The starting design was a nanobody set against a NIPSNAP family protein from Pseudonocardia, lying across a surface where helices meet strands.

Target sequence: MLFELREYTVVPGRLPALIARFNDHTLGLFDKHGFDVAFMSHTEFGENSLGEVVYAVRRESYQQMQDGWSKFLADPEWQRVKADSERDGPLNGAVRRRLLNTAPFDAGREA

Starting nanobody: QVQLVESGGGLVQAGGSLRLSCAASGFAFMITLSAWFRRAPGKEREFVAAITIFEGLIYYADSVKGRFTISRDHAKNTVSLQMNSLRPEDTAVYYCAASYQESLEPYLERNYDYWGQGTRVTVSA

Predicted starting complex, target first:
Amino acid sequence: MLFELREYTVVPGRLPALIARFNDHTLGLFDKHGFDVAFMSHTEFGENSLGEVVYAVRRESYQQMQDGWSKFLADPEWQRVKADSERDGPLNGAVRRRLLNTAPFDAGREA
Amino acid sequence: QVQLVESGGGLVQAGGSLRLSCAASGFAFMITLSAWFRRAPGKEREFVAAITIFEGLIYYADSVKGRFTISRDHAKNTVSLQMNSLRPEDTAVYYCAASYQESLEPYLERNYDYWGQGTRVTVSA
């Protein structure tokens, strides 16, 4: 099974605003575009705990992932939400992505 | 593996326009940062423009601001550079570059994991 893990480094002081954008807008837009969000979290303790949002999206294929992002990023509703929320500057800096595959561990569980 | 192929170079008169394209193939879905660099004859390669895929942040070298526009076609995995008001000093080989990670310093060559072969642009006086 494929997961897209995303790690958002938050601009200092902007974590509540980024969380609110996810809750008020982004998660609904993910649902609109068929994103299967496995979990949505922030890093409470440990490395990067001063401001990091971490979430994973279950993906059927890399093509499905790319098509989903293309439609999401082109959505005028998302474009308005992003522009409005970042009127005074971006909410996050770098985004790290990992594409995870559980298949190497499937043989012992699903055989 | 990501493979990048530039196109759209050619000969143009000063004041003219060209549109460069960079098509990404292979694991193109991994790209988060795309850029254009150029190398003029006898000079070192220099930064031209960059775009972040998810945040939509755009960066330009001062020498091209207001004349060049970088854009991305998300459906085709293509990054383009519209070059207007071309000058003889814009004559160079233009390279497309891409990275898996966003960077706070998109002008630094070392932040890019993949490079195209280049497309030649010649601007005649």

Residues are numbered sequentially along each chain, not by an antibody scheme. In the binder's CDR1, Phe29 rested on target Tyr62, Met65, Gln66 and Leu99 and hydrogen-bonded through its backbone to Arg97, while binder Met30 also touched Leu99. In CDR2, Phe54 lay among target Arg6, Trp69, Leu73 and Arg97. Its neighbour Glu55 made a salt bridge and a backbone hydrogen bond with target Lys82, bonded to Asn92 and sat near Glu86. Framework residues His74 and Asn77 met target Ser70 and Gln66, respectively.

All structures here were modelled, so every effect on binding is a prediction rather than a measurement. Each step altered the parent, meaning the best binder up to that point.

Step 1 changed phenylalanine 29 to glutamine and phenylalanine 54 to tryptophan, and predicted affinity fell. Both original rings had been packed against the target. The variant could not be placed reliably, so the cost of a polar residue at 29 could not be separated from that of a larger ring at 54.

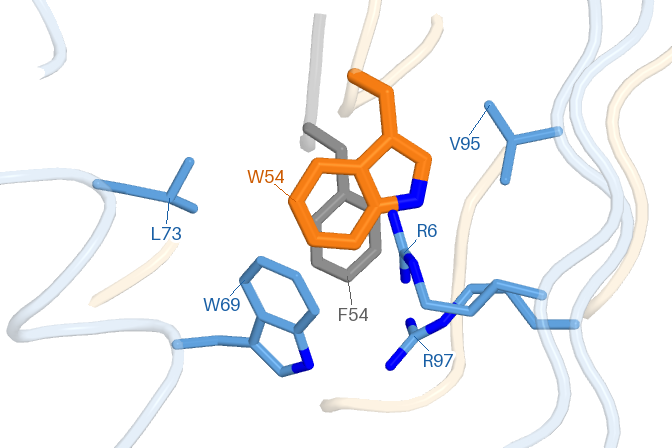
Phenylalanine 54 to tryptophan near target Arg6, Trp69 and Leu73, with the old side chain gray, the new one orange and target residues blue. The close-ups each come from a single predicted structure, whose polar contacts are dashed; the text goes by what most predictions agree on, which may be fewer bonds.

Step 2, phenylalanine 54 to methionine, was predicted to weaken binding. No dependable binding arrangement emerged. Methionine is hydrophobic but flexible, and it probably could not replace a flat ring against target Trp69 and the flanking arginines.

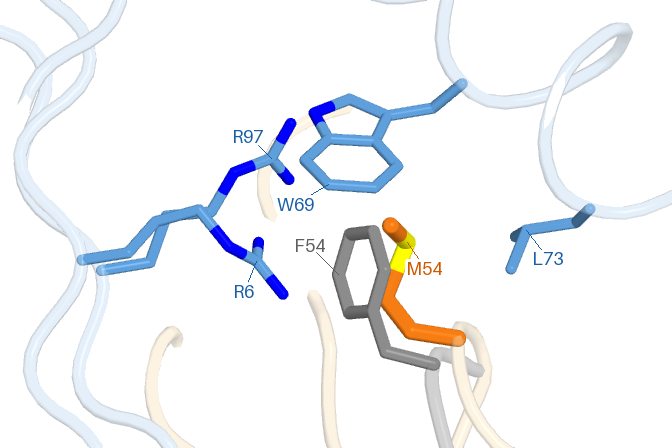
Phenylalanine 54 to methionine, with target Arg6, Trp69, Leu73 and Arg97.

Step 3 combined isoleucine 31 to aspartate with phenylalanine 54 to glutamate, and the design was less likely to bind, by the model. Binder Ile31 had only grazed target Arg97, whereas Phe54 had been well packed. Acids might seem natural partners for the target's arginines, but this pair yielded no trustworthy structure in which to look for salt bridges.

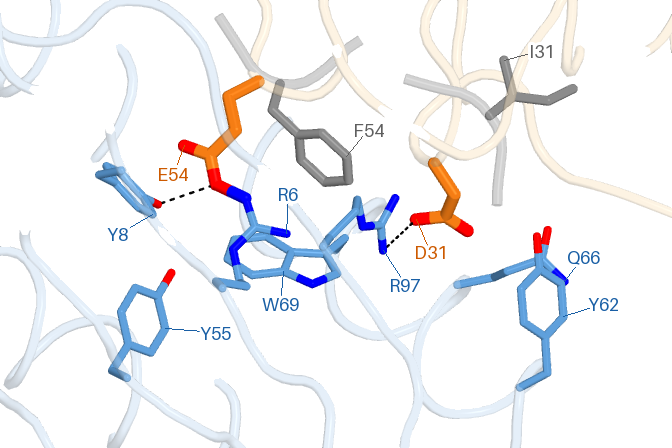
Isoleucine 31 to aspartate and phenylalanine 54 to glutamate, with target residues including Arg6, Trp69 and Arg97.

In step 4, phenylalanine 29 to tyrosine and phenylalanine 54 to tyrosine together lowered predicted affinity. Each packed ring gained only a hydroxyl, yet the binder's placement became uncertain. At least one site may have lacked room or a partner for that polar group.

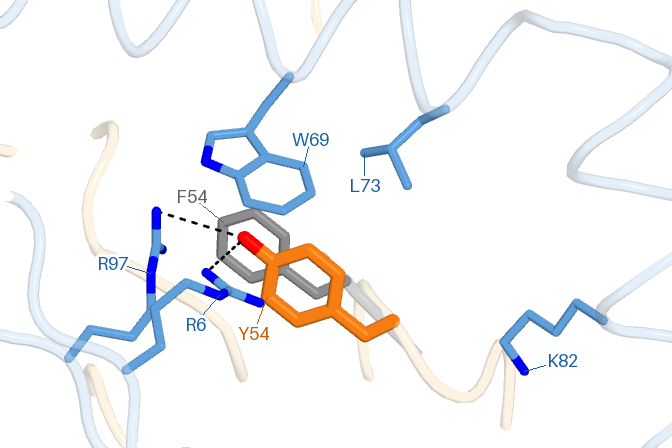
Phenylalanine 54 to tyrosine, among target Arg6, Trp69, Leu73, Lys82 and Arg97.

Step 5 changed glutamate 55 to serine, and predicted affinity rose sharply. Serine gave up the salt bridge to target Lys82 but kept the backbone hydrogen bond to it and the bond to Asn92, and added one to the backbone of Gly93. Binder Phe54 also reached target Val95, and binder Leu104 settled on Gly93. A likely reading is that relief from repulsion by target Glu86, together with a closer fit, outweighed the lost salt bridge. A charged residue has to be judged against all its neighbours. This variant became the parent.

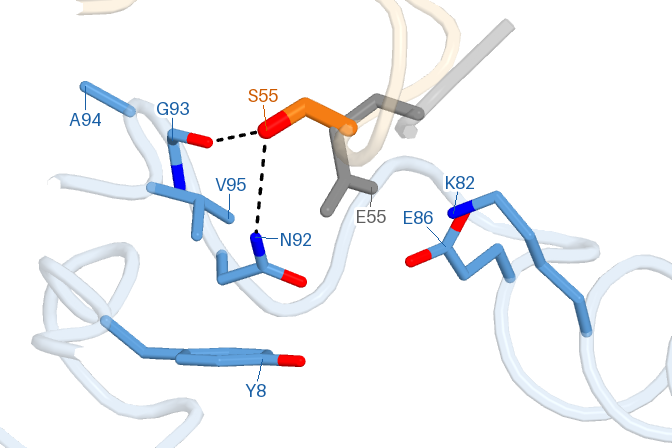
Glutamate 55 to serine, with target Lys82, Glu86, Asn92 and Gly93.

Step 6, threonine 32 to serine, was predicted to strengthen binding. Threonine had leaned against target Arg97, whereas serine hydrogen-bonded to it. Removing the methyl group may have freed the hydroxyl to face the arginine. Although binder Ser55 lost its bond to target Gly93, the new parent carried both serines forward.

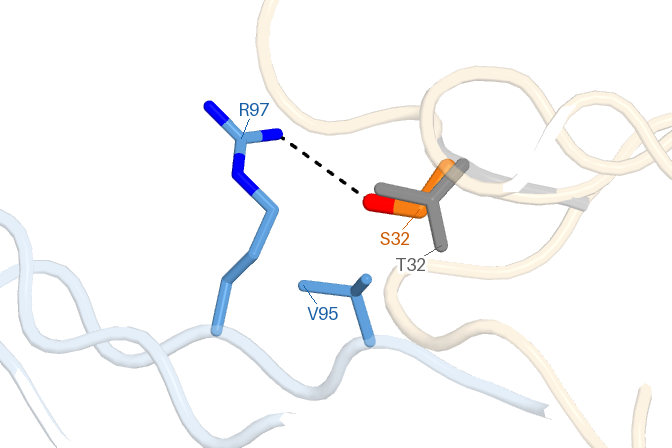
Threonine 32 to serine, beside target Val95 and Arg97.

Step 7 changed phenylalanine 54 to valine, and predicted affinity dropped steeply. Valine still touched target Val95 and Arg97 but fell short of Arg6, Trp69 and Leu73. Contacts shifted in CDR1, and binder Asn77 lost its bond to target Gln66. The ring had spanned the space between the target's strands and helix, which a short branched side chain apparently could not do.

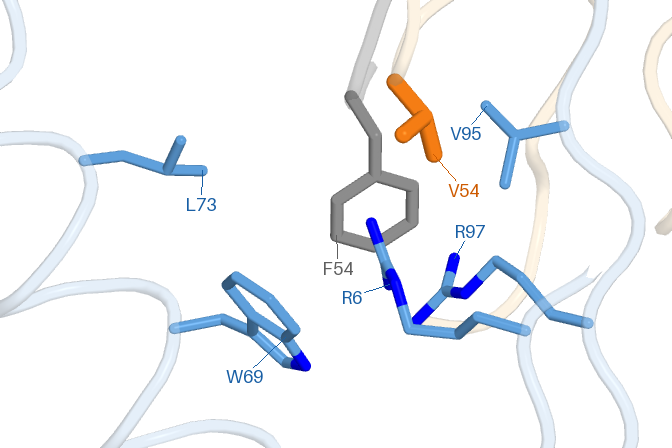
Phenylalanine 54 to valine, with target Arg6, Trp69, Leu73, Val95 and Arg97.

Step 8 paired glutamine 101 to isoleucine with leucine 104 to asparagine, both in CDR3, and was predicted to impair binding severely. Isoleucine stayed against target Arg96 but could not reproduce glutamine's hydrogen bond to the Arg97 backbone. Asparagine only brushed target Gly93, where leucine had covered Gly93 and Ala94. Binder Phe54 and Glu102 also lost some packing along this strand. Either substitution could have contributed.

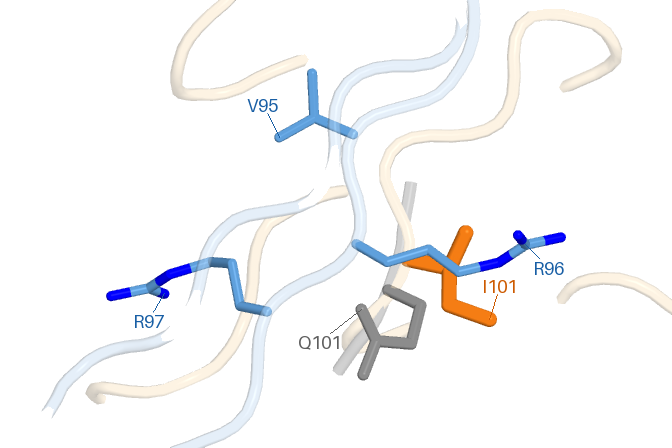
Glutamine 101 to isoleucine, alongside target Val95, Arg96 and Arg97.

In step 9, phenylalanine 54 to methionine and glutamate 102 to aspartate made the design much less likely to bind, by the model. Binder Glu102 had lain on target Ala94 and Val95 and bonded to the Val95 backbone. The shorter aspartate might not reach that far, but the modelled complex was too uncertain to tell, and methionine had already been unfavorable alone.

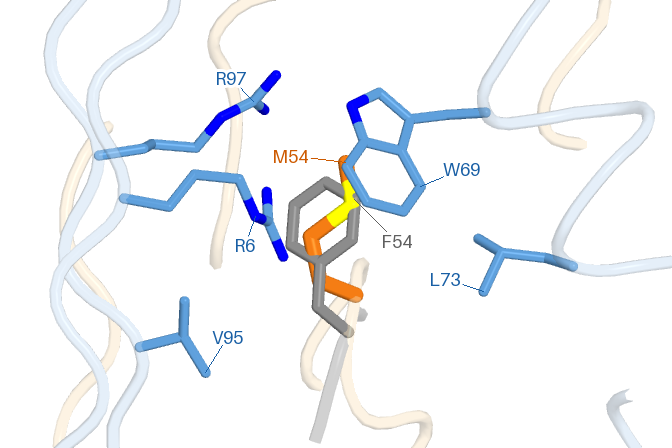
Phenylalanine 54 to methionine, among target Arg6, Trp69, Leu73, Val95 and Arg97.

Step 10 changed serine 32 to lysine and phenylalanine 54 to valine, with a large fall in predicted affinity. The model found no convincing placement. Lysine would put a positive charge where serine had bonded to target Arg97, but its share of the loss remained unknown, since valine was very costly by itself.

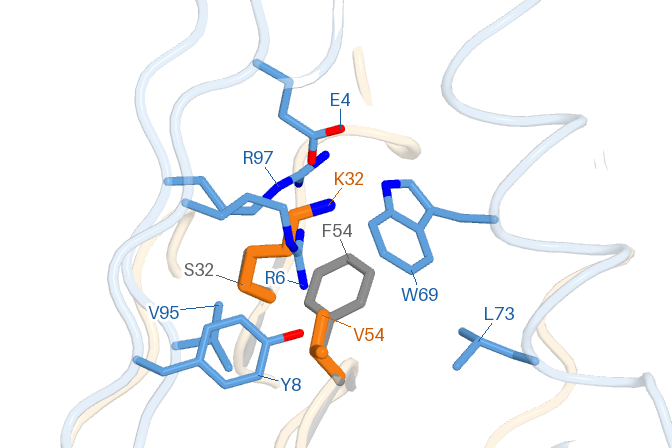
Serine 32 to lysine and phenylalanine 54 to valine, laid onto the parent's pose near target Arg6, Trp69 and Arg97.

Step 11, isoleucine 31 to glutamate, was predicted to weaken binding greatly. Isoleucine's glancing contact with target Arg97 did not explain so large an effect, and the variant gave no reliable structure. Possibly the hydrophobic side chain helped hold CDR1 in shape.

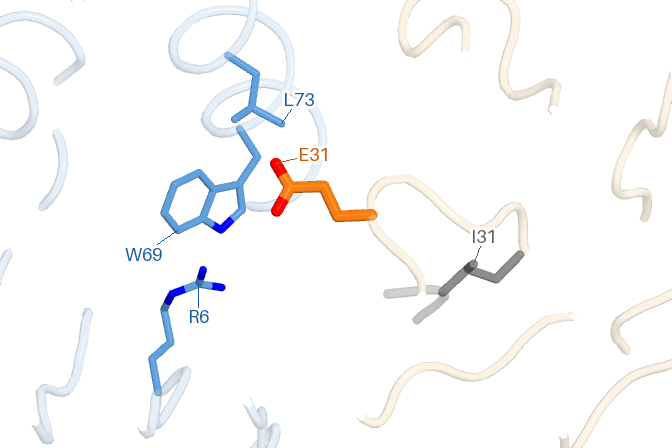
Isoleucine 31 to glutamate, laid onto the parent's pose with target Arg6, Trp69 and Leu73.

Step 12 combined serine 32 to aspartate with glutamine 101 to isoleucine, and predicted affinity fell far below the parent's. Aspartate packed against target Arg97 and formed a salt bridge with it, while isoleucine again lacked the bond to that residue's backbone. Binder Phe54 lost target Val95, and binder Leu104 lost Ala94. The new charge pair evidently did not offset the combined changes.

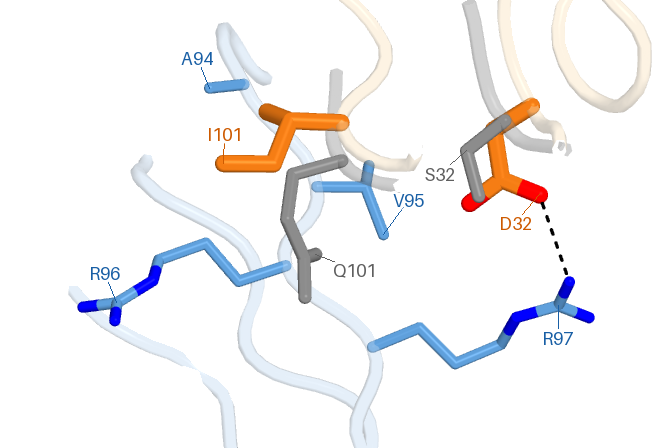
Serine 32 to aspartate and glutamine 101 to isoleucine, with target Ala94 through Arg97.

Step 13 changed phenylalanine 54 to glutamate and left the design far less likely to bind, by the model. Its position on the target was unresolved. Despite the arginines bordering this site, a carboxylate was probably a poor match for the nonpolar surfaces of target Trp69, Leu73 and Val95.

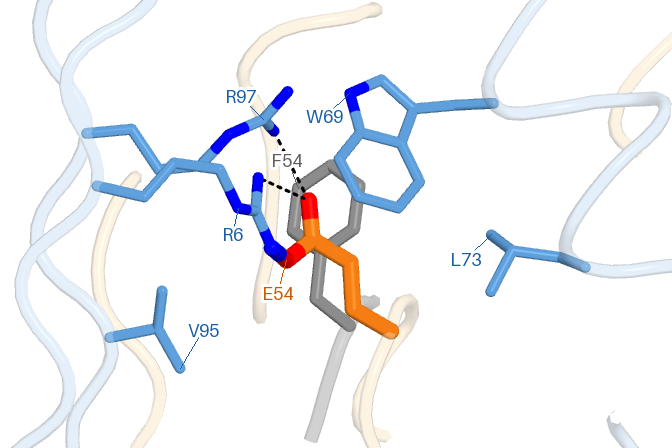
Phenylalanine 54 to glutamate, with target Arg6, Trp69, Leu73, Val95 and Arg97.

In step 14, glutamine 101 to threonine cut predicted affinity sharply. Threonine only skimmed target Val95 and Arg96 and made no bond to the Arg97 backbone. Binder Ser55 regained its bond to target Gly93, without rescuing the design. Polarity alone seemed insufficient at 101, where glutamine's length had brought its amide to the target's main chain.

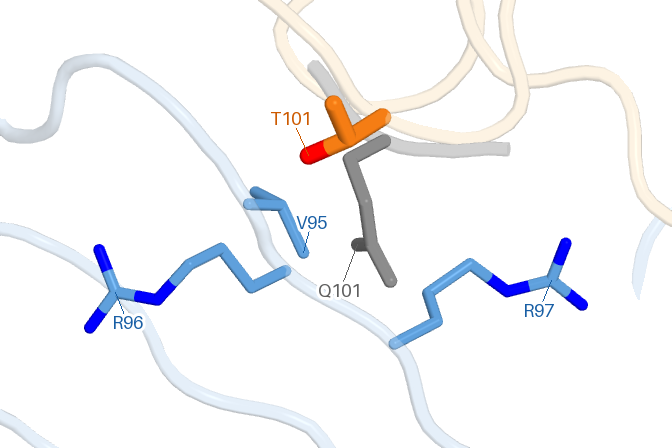
Glutamine 101 to threonine, beside target Val95, Arg96 and Arg97.

Step 15, serine 32 to glutamine, was predicted to impair binding heavily. The hydrogen bond to target Arg97 gave way to simple packing. Binder Leu104 lost target Gly93 and Ala94, while binder His74 picked up Gln66. The longer side chain may have nudged the nanobody away from the strand.

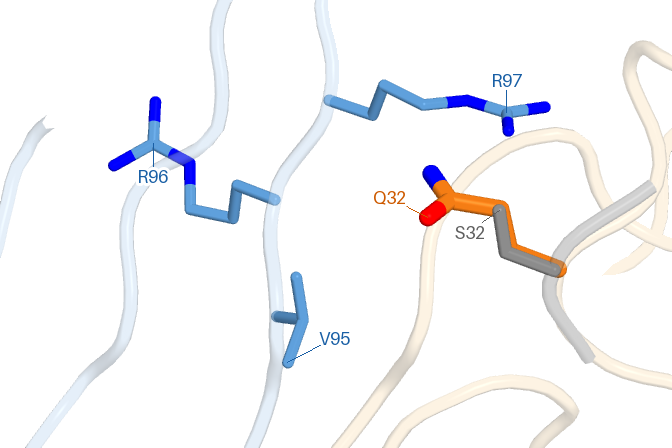
Serine 32 to glutamine, with target Val95, Arg96 and Arg97.

Step 16 changed phenylalanine 29 to tyrosine and tyrosine 100 to phenylalanine, and was predicted to improve binding. Binder Tyr29 kept the contacts with target Tyr62, Met65 and Gln66 and the backbone bond to Arg97, but no longer touched Leu99. Binder Phe100 pressed against target Arg97 and Leu99, where tyrosine had scarcely reached Arg97. The rings may have divided this surface more effectively, though neither substitution was tested alone. Both passed into the new parent.

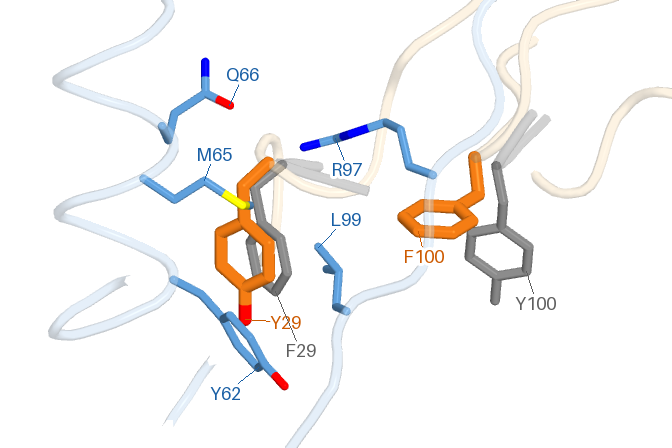
Phenylalanine 29 to tyrosine and tyrosine 100 to phenylalanine, with target Tyr62, Met65, Gln66, Arg97 and Leu99.

Step 17 changed serine 32 to aspartate, and predicted affinity fell steeply. A salt bridge to target Arg97 replaced the hydrogen bond, but the framework loosened on the helix: binder His74 and Asn77 lost their bonds to target Ser70, and His74 left target Ala74. The cost of stripping water from a carboxylate, or a shift to accommodate it, may have exceeded the benefit of pairing charges.

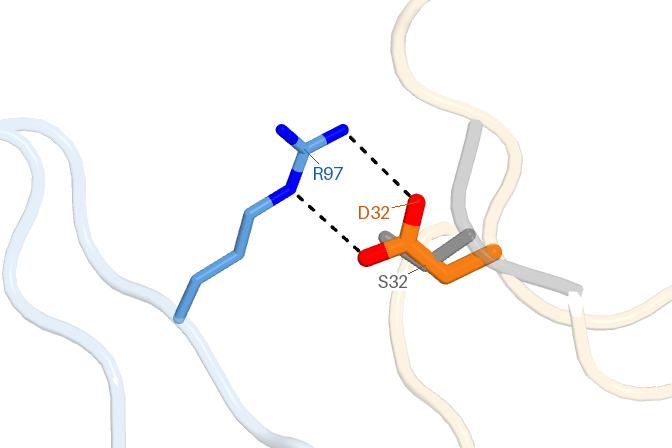
Serine 32 to aspartate, next to target Arg97.

Step 18, tyrosine 29 to asparagine, was predicted to weaken binding. Asparagine hydrogen-bonded to target Tyr62 and, through its backbone, to Gln66. The ring's packing on Tyr62 and Met65 was gone, as was the backbone bond to target Arg97. Binder Met30, Ser55 and Glu102 gained contacts while His74 lost its hold on the helix. New polar bonds seemed an incomplete replacement for an aromatic surface.

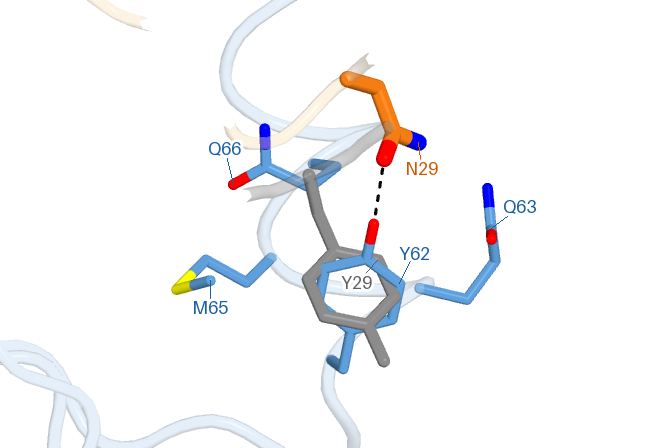
Tyrosine 29 to asparagine, with target Tyr62, Gln63, Met65 and Gln66.

The best design overall came from step 16 and had a far higher predicted affinity than the start, with a confidently modelled interface. It carried phenylalanine 29 to tyrosine, threonine 32 to serine, glutamate 55 to serine and tyrosine 100 to phenylalanine.

Final nanobody: QVQLVESGGGLVQAGGSLRLSCAASGFAYMISLSAWFRRAPGKEREFVAAITIFSGLIYYADSVKGRFTISRDHAKNTVSLQMNSLRPEDTAVYYCAASFQESLEPYLERNYDYWGQGTRVTVSA

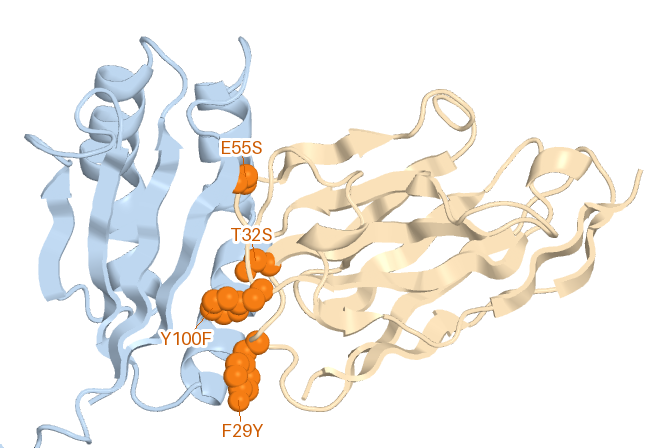
The whole final complex, with the target pale blue, the binder pale orange and the side chains that differ from the start as orange spheres.

The predictions favored a binder that surrounded target Arg97 while covering the neighbouring helix and strand. Binder position 54 called for phenylalanine, bridging target Arg6, Trp69, Leu73, Val95 and Arg97, and every variant that replaced it fared worse. An aromatic ring suited position 29, against target Tyr62, Met65 and Gln66, and tyrosine there did well in combination with phenylalanine at 100. Small, neutral serines were preferred at 32 and 55. Along the target strand from Gly93 to Arg97, the favored designs kept binder Gln101 for its backbone hydrogen bond, together with Glu102 and Leu104, although those two were changed only in pairs. Framework His74 and Asn77 held the helix near target Ser70.

The choices to avoid, by these predictions, were a nonaromatic residue at 54, bulk or charge at 32, an acid at 31 or at 55 beside target Glu86, and a side chain at 101 unable to bond to the target's backbone. Although this surface was rich in arginine, the model favored close-fitting rings and neutral hydrogen bonds over added negative charge.